The target is head decoration protein D from an unclassified Caudoviricetes virus.

Target sequence: MARHNKIHLGPACENRPQTEDALADVAITPGSFVTYNATNEFVLATEALAVEGRELYVASENWFAGLQVDDDNPADQTMTAYKRNPKEILAALLITGQNITARDTALKVSATDGQLEIATVGTDHVVAYAREVFNNNTGSAQLIAIRPATL

Starting binder: SLALKVLEETLERIKRAKSVEEAVDTFIRELTEEVLEELLREAERRGSGRLEDATITMRYLRKKFIENPNPDRAKQKRIMKNLIKMMEKALNQ

Predicted structure:
Amino acid sequence: MARHNKIHLGPACENRPQTEDALADVAITPGSFVTYNATNEFVLATEALAVEGRELYVASENWFAGLQVDDDNPADQTMTAYKRNPKEILAALLITGQNITARDTALKVSATDGQLEIATVGTDHVVAYAREVFNNNTGSAQLIAIRPATL
Amino acid sequence: SLALKVLEETLERIKRAKSVEEAVDTFIRELTEEVLEELLREAERRGSGRLEDATITMRYLRKKFIENPNPDRAKQKRIMKNLIKMMEKALNQ
């Protein structure tokens, strides 16, 4: 079912993965891009908020609550999200209808739902690069390996 | 405020639209730059992060919809469904 079973894919490195905790304002699927709202809750990122320069994070799964990678972080409960570190590989959601044909394809946040789509370099705000080839023709968002873009 | 009434009425018309084209046209026509600017001021007055974020996204999307002569209507339909949810949450505080 899920293409990846965890959000932090590696590498195991000398530094700990950097995370932040906050309440989820809405139910948030692991692998979604998120940002803080004005009351310091995580909300799904939108393309507009990314272009505004909001700090973006990638929602984690919550194994300690007994949830798996394909279980949403429930609204109004504490969730964890990874800071974007270009040295680390994360799993993030790619919208359906996107055909990633090469590694390092540039990706942006889609319009409204914290999911990624292929970016046009030079025009779009790039947030990550693909780390695998994958044609998402499944009808739903699917996790892909990504390398976060440098700030 | 008058801008919030416009948002509420626009939301209801969008929800009743018979096509994605009608919903997008209603969105563009009713949520003018002037209304969106007042919604941002209202968000500040209320301390409403939901209204602020929704308005930033609506302003961005309105410009994108206006500038796109060959829209992907399936993509727009998905965008409008998510936007309806965002508007509803913003209006409910």

All structures and binding changes here are computer predictions, not laboratory measurements.

Problem: The first trial changes R to K at position 29, in binder helix 2, and I to K at position 66, in helix 4. Neither original residue has a steady target contact. What do lysines do here?

Solution: Predicted binding is essentially unchanged. Neither lysine engages the target, and the starting design remains the baseline.

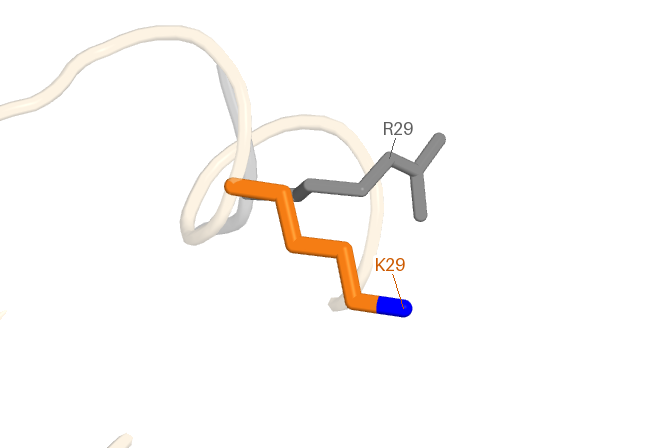
R to K at position 29, with no target residue near enough to draw; close-ups show old side chains in gray, new ones in orange and target residues in blue. In every panel, a dashed line is a polar contact in that particular model; the text follows the consensus of the predictions, so the two can differ.

Problem: Next come R to E at position 29 and G to S at position 49, in helix 4. R29 is clear of the target, while G49 grazes its A38. Does binding shift?

Solution: Predicted affinity increases, and both mutations enter the baseline. S49 packs against target N37 and hydrogen bonds to it, whereas E29 makes no steady contact. The serine is the likelier contributor, though it is not tested alone.

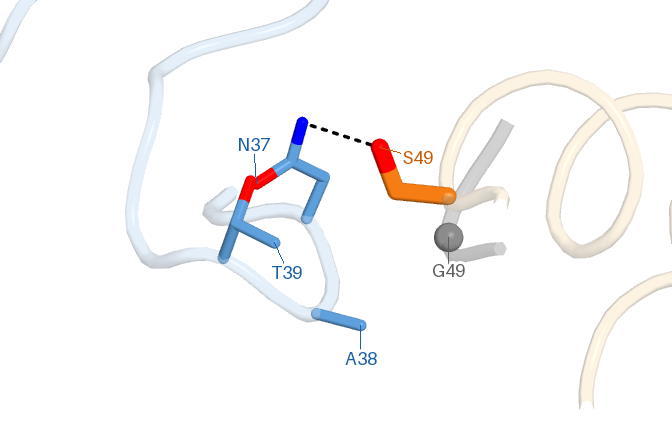
G to S at position 49, with target N37, A38 and T39.

Problem: In helix 5, R to P at position 78 comes with M to L at position 86. In this baseline's model, R78 brushes target I95 and M86 rests against target T112. How does the pair fare?

Solution: Predicted binding is much weaker, so the baseline stays. P78 has no steady contact, L86 only skims T112, and binder K75 loses its salt bridge to target E117. Proline lacks the backbone NH that a helix uses for hydrogen bonding, so it may distort helix 5, although the leucine could share the blame.

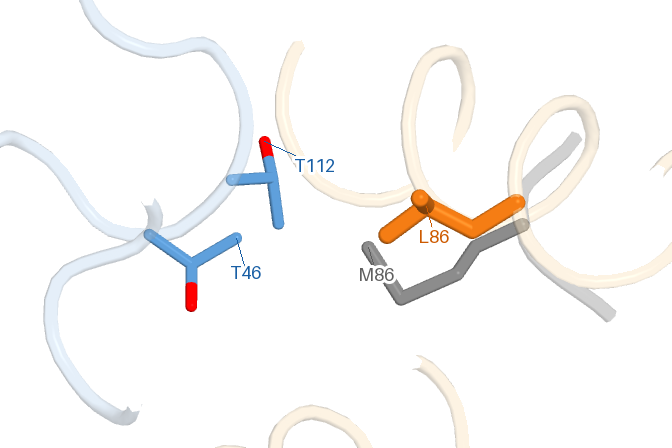
M to L at position 86, with target T46 and T112.

Problem: This trial pairs E to Q at position 30, in helix 2, with Y to F at position 60, in helix 4. E30 has no steady target contact. Y60 packs against target E47, A48 and V51 and hydrogen bonds to E47. What follows from removing its hydroxyl?

Solution: The design is expected to be a stronger binder and becomes the baseline. F60 keeps the packing without the hydrogen bond, and Q30 stays off the target. Binder K64 gains a salt bridge to E47, though it also nears the like charge of target K108. The ring seems to matter more than the hydroxyl, but the two mutations share the credit.

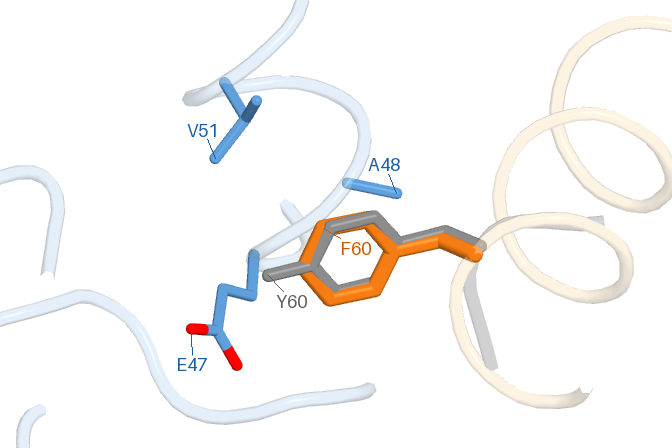
Y to F at position 60, with target E47, A48 and V51.

Problem: Helix 4 now takes S to P at position 49 and E to L at position 52. S49 hydrogen bonds to target N37 and lies against N37 and A38, while binder E52 just reaches A38. What happens with nonpolar replacements?

Solution: Predicted affinity is higher, and both are carried forward. P49 gives up the hydrogen bond and packs against target N37 and T39, while L52 still only grazes A38. Proline is often tolerated near the beginning of a helix, and its compact ring may suit this spot. Removing the charge at position 52 could also help.

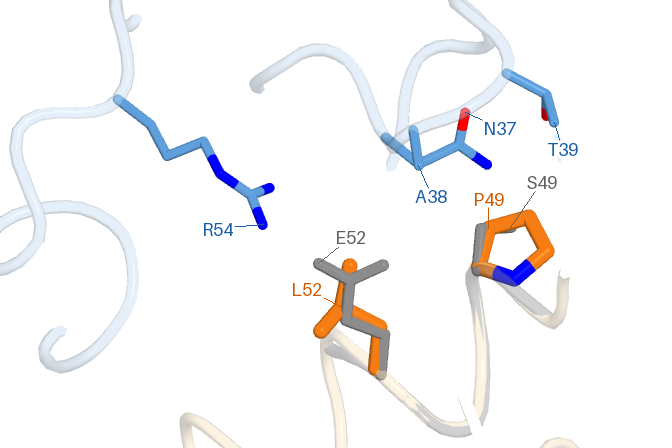
S to P at position 49 and E to L at position 52, with target N37, A38, T39 and R54.

Problem: The next mutations are P to F at position 49 and D to G at position 53. P49 sits against target N37 and T39. D53, also in helix 4, packs on target L49 and forms a salt bridge with target R54. How does the binder respond?

Solution: Predicted affinity decreases sharply, and the baseline is kept. The binder adopts a different pose, with F49 against target W63 and F64, and G53 brushing F64. Glycine cannot keep the salt bridge and tends to loosen helices, while phenylalanine may be too bulky for the original site.

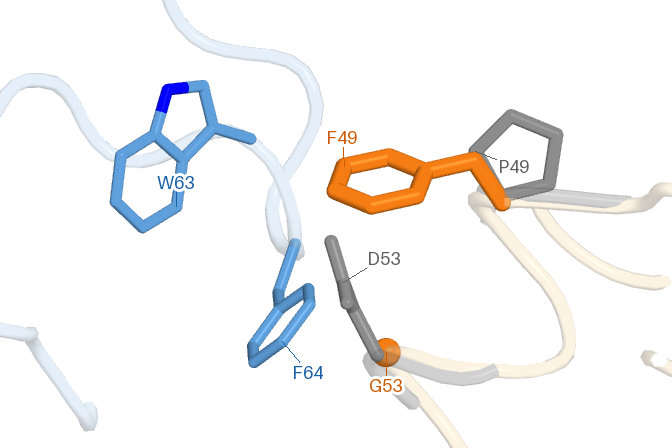
P to F at position 49 and D to G at position 53, with target W63 and F64 and the old binder laid onto the new pose.

Problem: Take I to T at position 56, in helix 4, with K to R at position 89, in helix 5. I56 packs against target A48, L49 and E52, and K89 against target V26. What is the net effect?

Solution: Predicted affinity holds about level, and neither mutation is adopted. The smaller T56 retains only L49. R89 keeps V26 and adds a salt bridge to target D25 and a hydrogen bond to its backbone. A gain may offset a loss, or both changes may matter little.

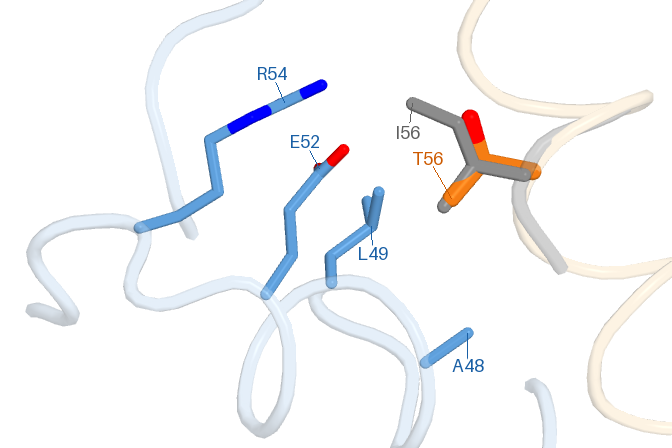
I to T at position 56, with target A48, L49, E52 and R54.

Problem: What about M to D at position 86 together with K to I at position 89? These helix 5 residues rest on target T112 and V26, respectively.

Solution: Predicted binding is greatly reduced, with no reliable pose, so the baseline stands. Aspartate puts a short, charged group where methionine supplied flexible packing, and isoleucine removes a positive charge near target D25. Either could be costly.

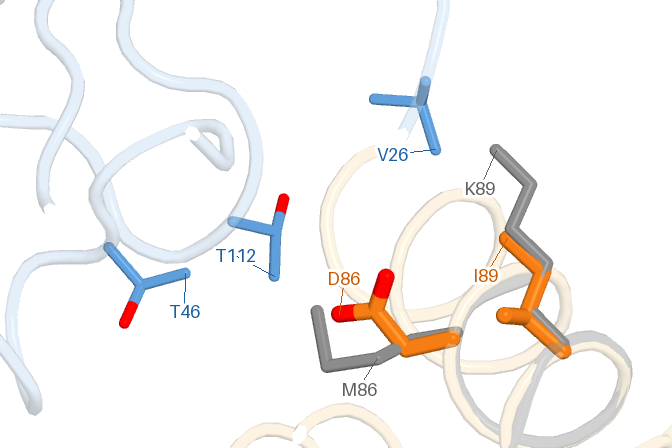
M to D at position 86 and K to I at position 89, laid onto the baseline pose, with target V26, T46 and T112.

Problem: Here L to I at position 61, in helix 4, accompanies K to E at position 89. L61 lightly touches target A111 and T112, and K89 lies against target V26. What do a shifted branch and a reversed charge do?

Solution: The variant is expected to be a far weaker binder and is set aside. It has no dependable docked structure. Repulsion between E89 and target D25 is plausible, although isoleucine, branched closer to the backbone, might also disturb helix 4.

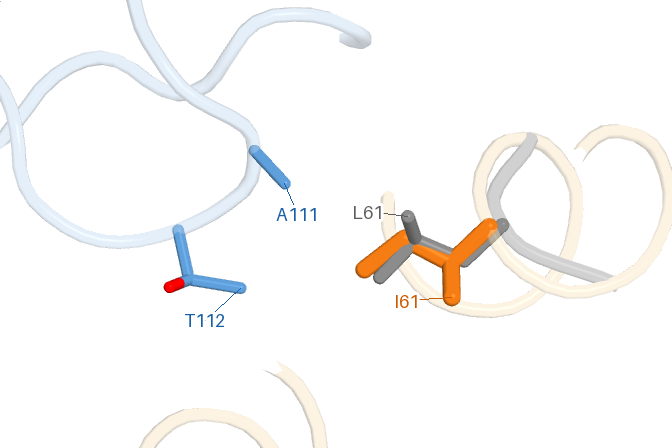
L to I at position 61, laid onto the baseline pose, with target A111 and T112.

Problem: This trial makes F to M at position 60 and I to A at position 66. F60 covers target E47, A48 and V51, while I66 has no steady target contact. Can methionine stand in for the ring?

Solution: Predicted affinity is much lower, and the baseline is retained. No convincing pose emerges. Position 66 accepted lysine earlier, which points toward the loss of the flat, rigid ring, though alanine could affect the binder's own fold.

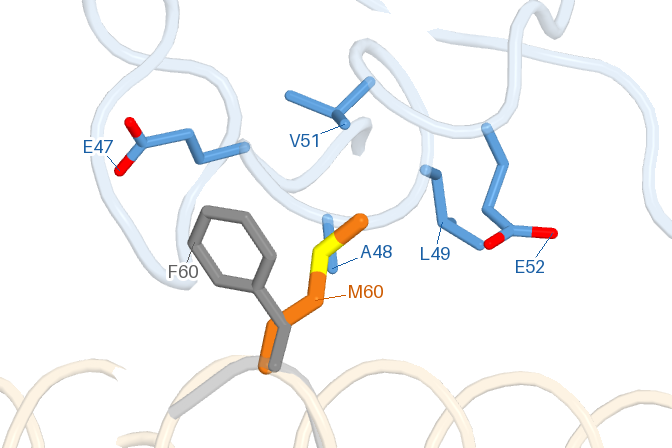
F to M at position 60, laid onto the baseline pose, with target E47, A48, L49, V51 and E52.

Problem: F to M at position 60 now comes with K to F at position 89. F60 packs on target E47, A48 and V51, and K89 on target V26. Does a ring at position 89 change the picture?

Solution: Again predicted binding is far weaker, the pose is uncertain and the baseline stays. M60 is the common factor in these two trials, but F89 also replaces a flexible, positive side chain with a bulky, neutral one.

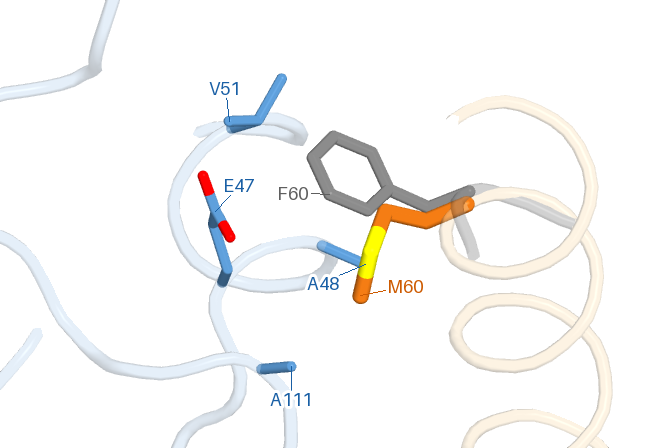
F to M at position 60, laid onto the baseline pose, with target E47, A48, V51 and A111.

Problem: In helix 4, R to K at position 50 joins D to M at position 53. R50 forms a salt bridge with target D25, and D53 forms one with target R54 while touching target L49. How much do these side chains matter?

Solution: Predicted affinity decreases steeply, and both mutations are dropped. The binder has no trustworthy placement. Methionine cannot pair with R54, and lysine, though still positive, lacks arginine's reach and broad hydrogen-bonding head, so both links may suffer.

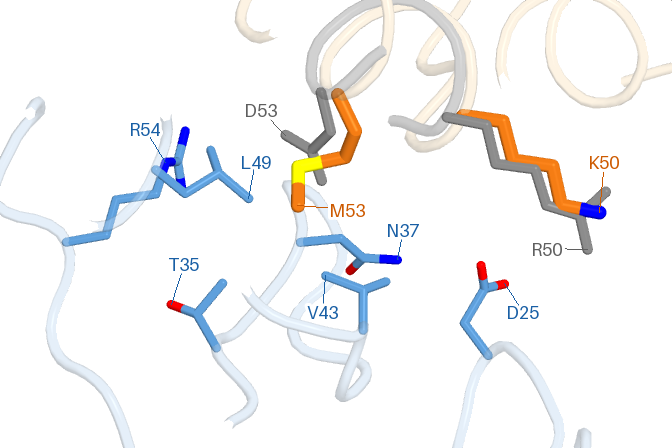
D to M at position 53 and R to K at position 50, with target D25, T35, N37, V43, L49 and R54.

Problem: Consider P to F at position 49 with F to W at position 60. P49 meets target N37 and T39, and F60 meets target E47, A48 and V51. What comes of larger rings?

Solution: Predicted binding is severely reduced, leaving the baseline in place. No pose is well supported. Crowding at either site is possible, and F49 also appeared in the variant that changed pose, so tryptophan cannot be judged alone.

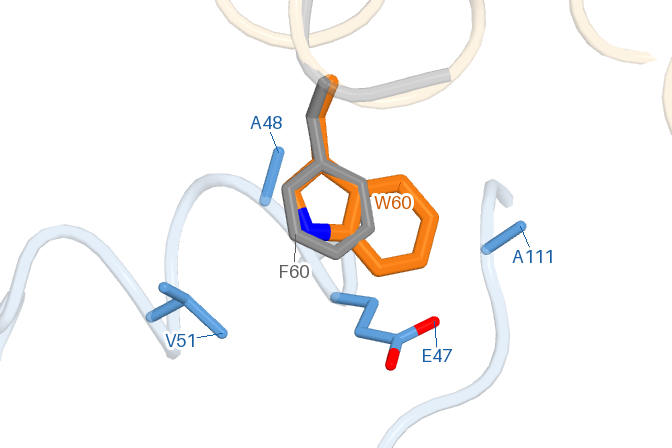
F to W at position 60, laid onto the baseline pose, with target E47, A48, V51 and A111.

Problem: The same positions take P to Y at position 49 and F to H at position 60, replacing the residues that rest on target N37 and T39 and on target E47, A48 and V51. How do more polar rings fare?

Solution: This design is expected to bind much more weakly and is not kept. Its placement is unresolved. Tyrosine may be too large at position 49, and histidine may cover the target's nonpolar A48 and V51 less well than a benzene ring.

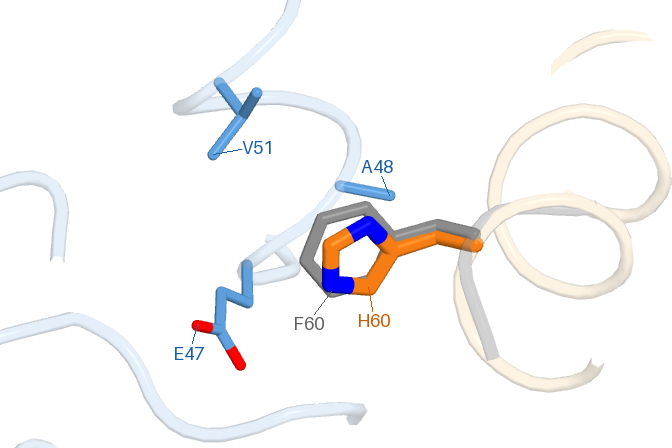
F to H at position 60, laid onto the baseline pose, with target E47, A48 and V51.

Problem: E to R at position 29 restores the starting residue away from the interface, alongside T to I at position 57 in helix 4. T57 packs against target T46 and hydrogen bonds to it. What happens without that hydroxyl?

Solution: Predicted binding stays about the same, and so does the baseline. R29 has no steady contact, while I57 packs against target T46, A48 and L49. Broader nonpolar contact may make up for the missing hydrogen bond.

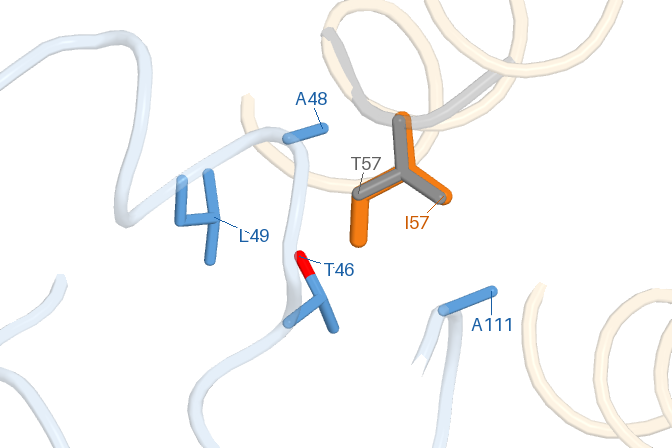
T to I at position 57, with target T46, A48, L49 and A111.

Problem: Helix 5 receives I to K at position 79 and K to E at position 89. I79 packs on target A111, and K89 on target V26. How are the new charges received?

Solution: Predicted affinity is far lower, with no credible pose, and the baseline holds. K79 brings a charge to a nonpolar contact, and E89 again puts an acid near target D25. Both are plausible causes.

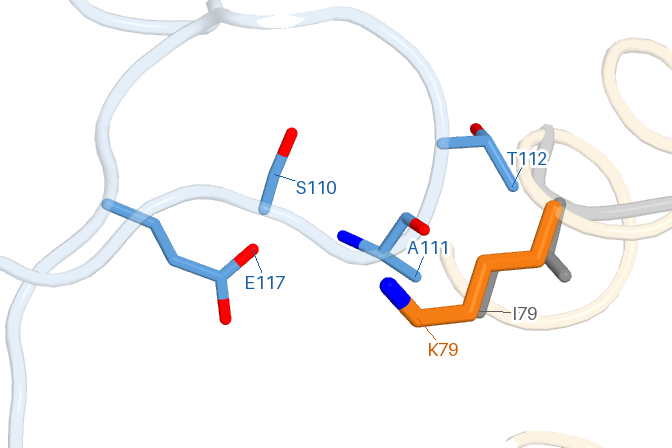
I to K at position 79, laid onto the baseline pose, with target S110, A111, T112 and E117.

Problem: R to K at position 50 is paired with K to L at position 89. R50 forms a salt bridge with target D25, and K89 lies on the neighboring V26. What results from changing both?

Solution: Predicted binding is much weaker, the docking is unreliable, and neither mutation is kept. Leucine could in principle pack against valine, but this pair may weaken the attraction to D25 from both binder helices at once.

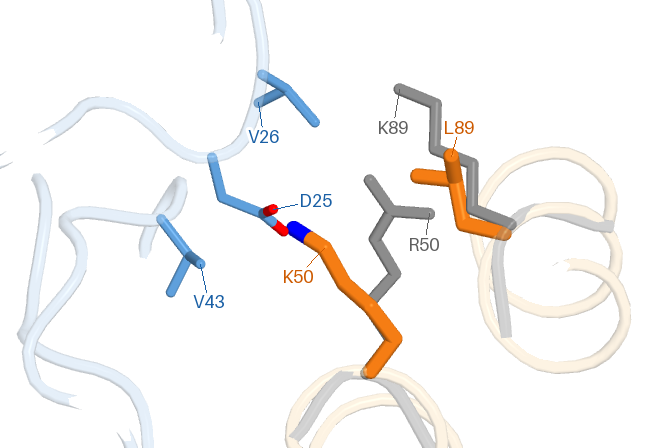
R to K at position 50 and K to L at position 89, laid onto the baseline pose, with target D25, V26 and V43.

The best design is the baseline set in the fifth trial. It carries E29, Q30, P49, L52 and F60, has a confidently modelled interface, and is expected to be a far stronger binder than the starting design.

Final binder: SLALKVLEETLERIKRAKSVEEAVDTFIEQLTEEVLEELLREAERRGSPRLLDATITMRFLRKKFIENPNPDRAKQKRIMKNLIKMMEKALNQ

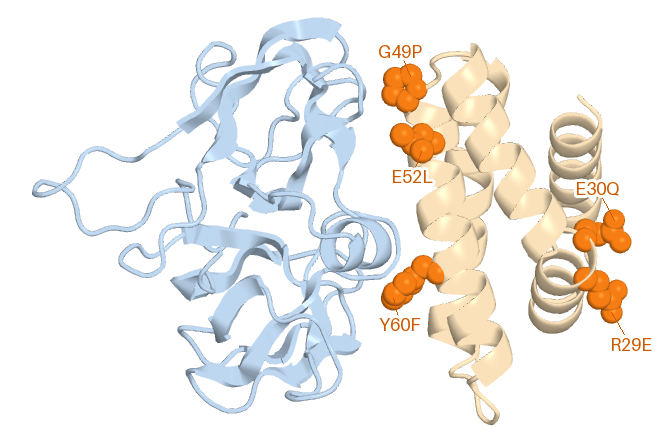
The final complex, with the target in pale blue, the binder in pale orange and side chains that differ from the start as orange spheres.

The predictions favor an interface carried by binder helices 4 and 5, although paired mutations leave each residue's share uncertain. On helix 4, they favor a compact residue such as P49 against target N37 and T39, and phenylalanine at position 60 over target E47, A48 and V51. R50 and D53 supply opposite charges to target D25 and R54. Positions 56 and 57 appear to accept either isoleucine or threonine.

On helix 5, the favored design sets nonpolar I79 and M86 against target A111 and T112. K75 pairs with target E117, R78 with target D113 and Q115, and N82 hydrogen bonds to target T112 and D113. Position 89 appears to need a long, positive side chain, lysine or arginine, near target D25 and V26.

The predictions argue against large aromatics at position 49, methionine, histidine or tryptophan at 60, lysine at 50 and loss of the acid at 53. They also disfavor proline at 78, charges at 79 or 86, and acidic or nonpolar residues at 89.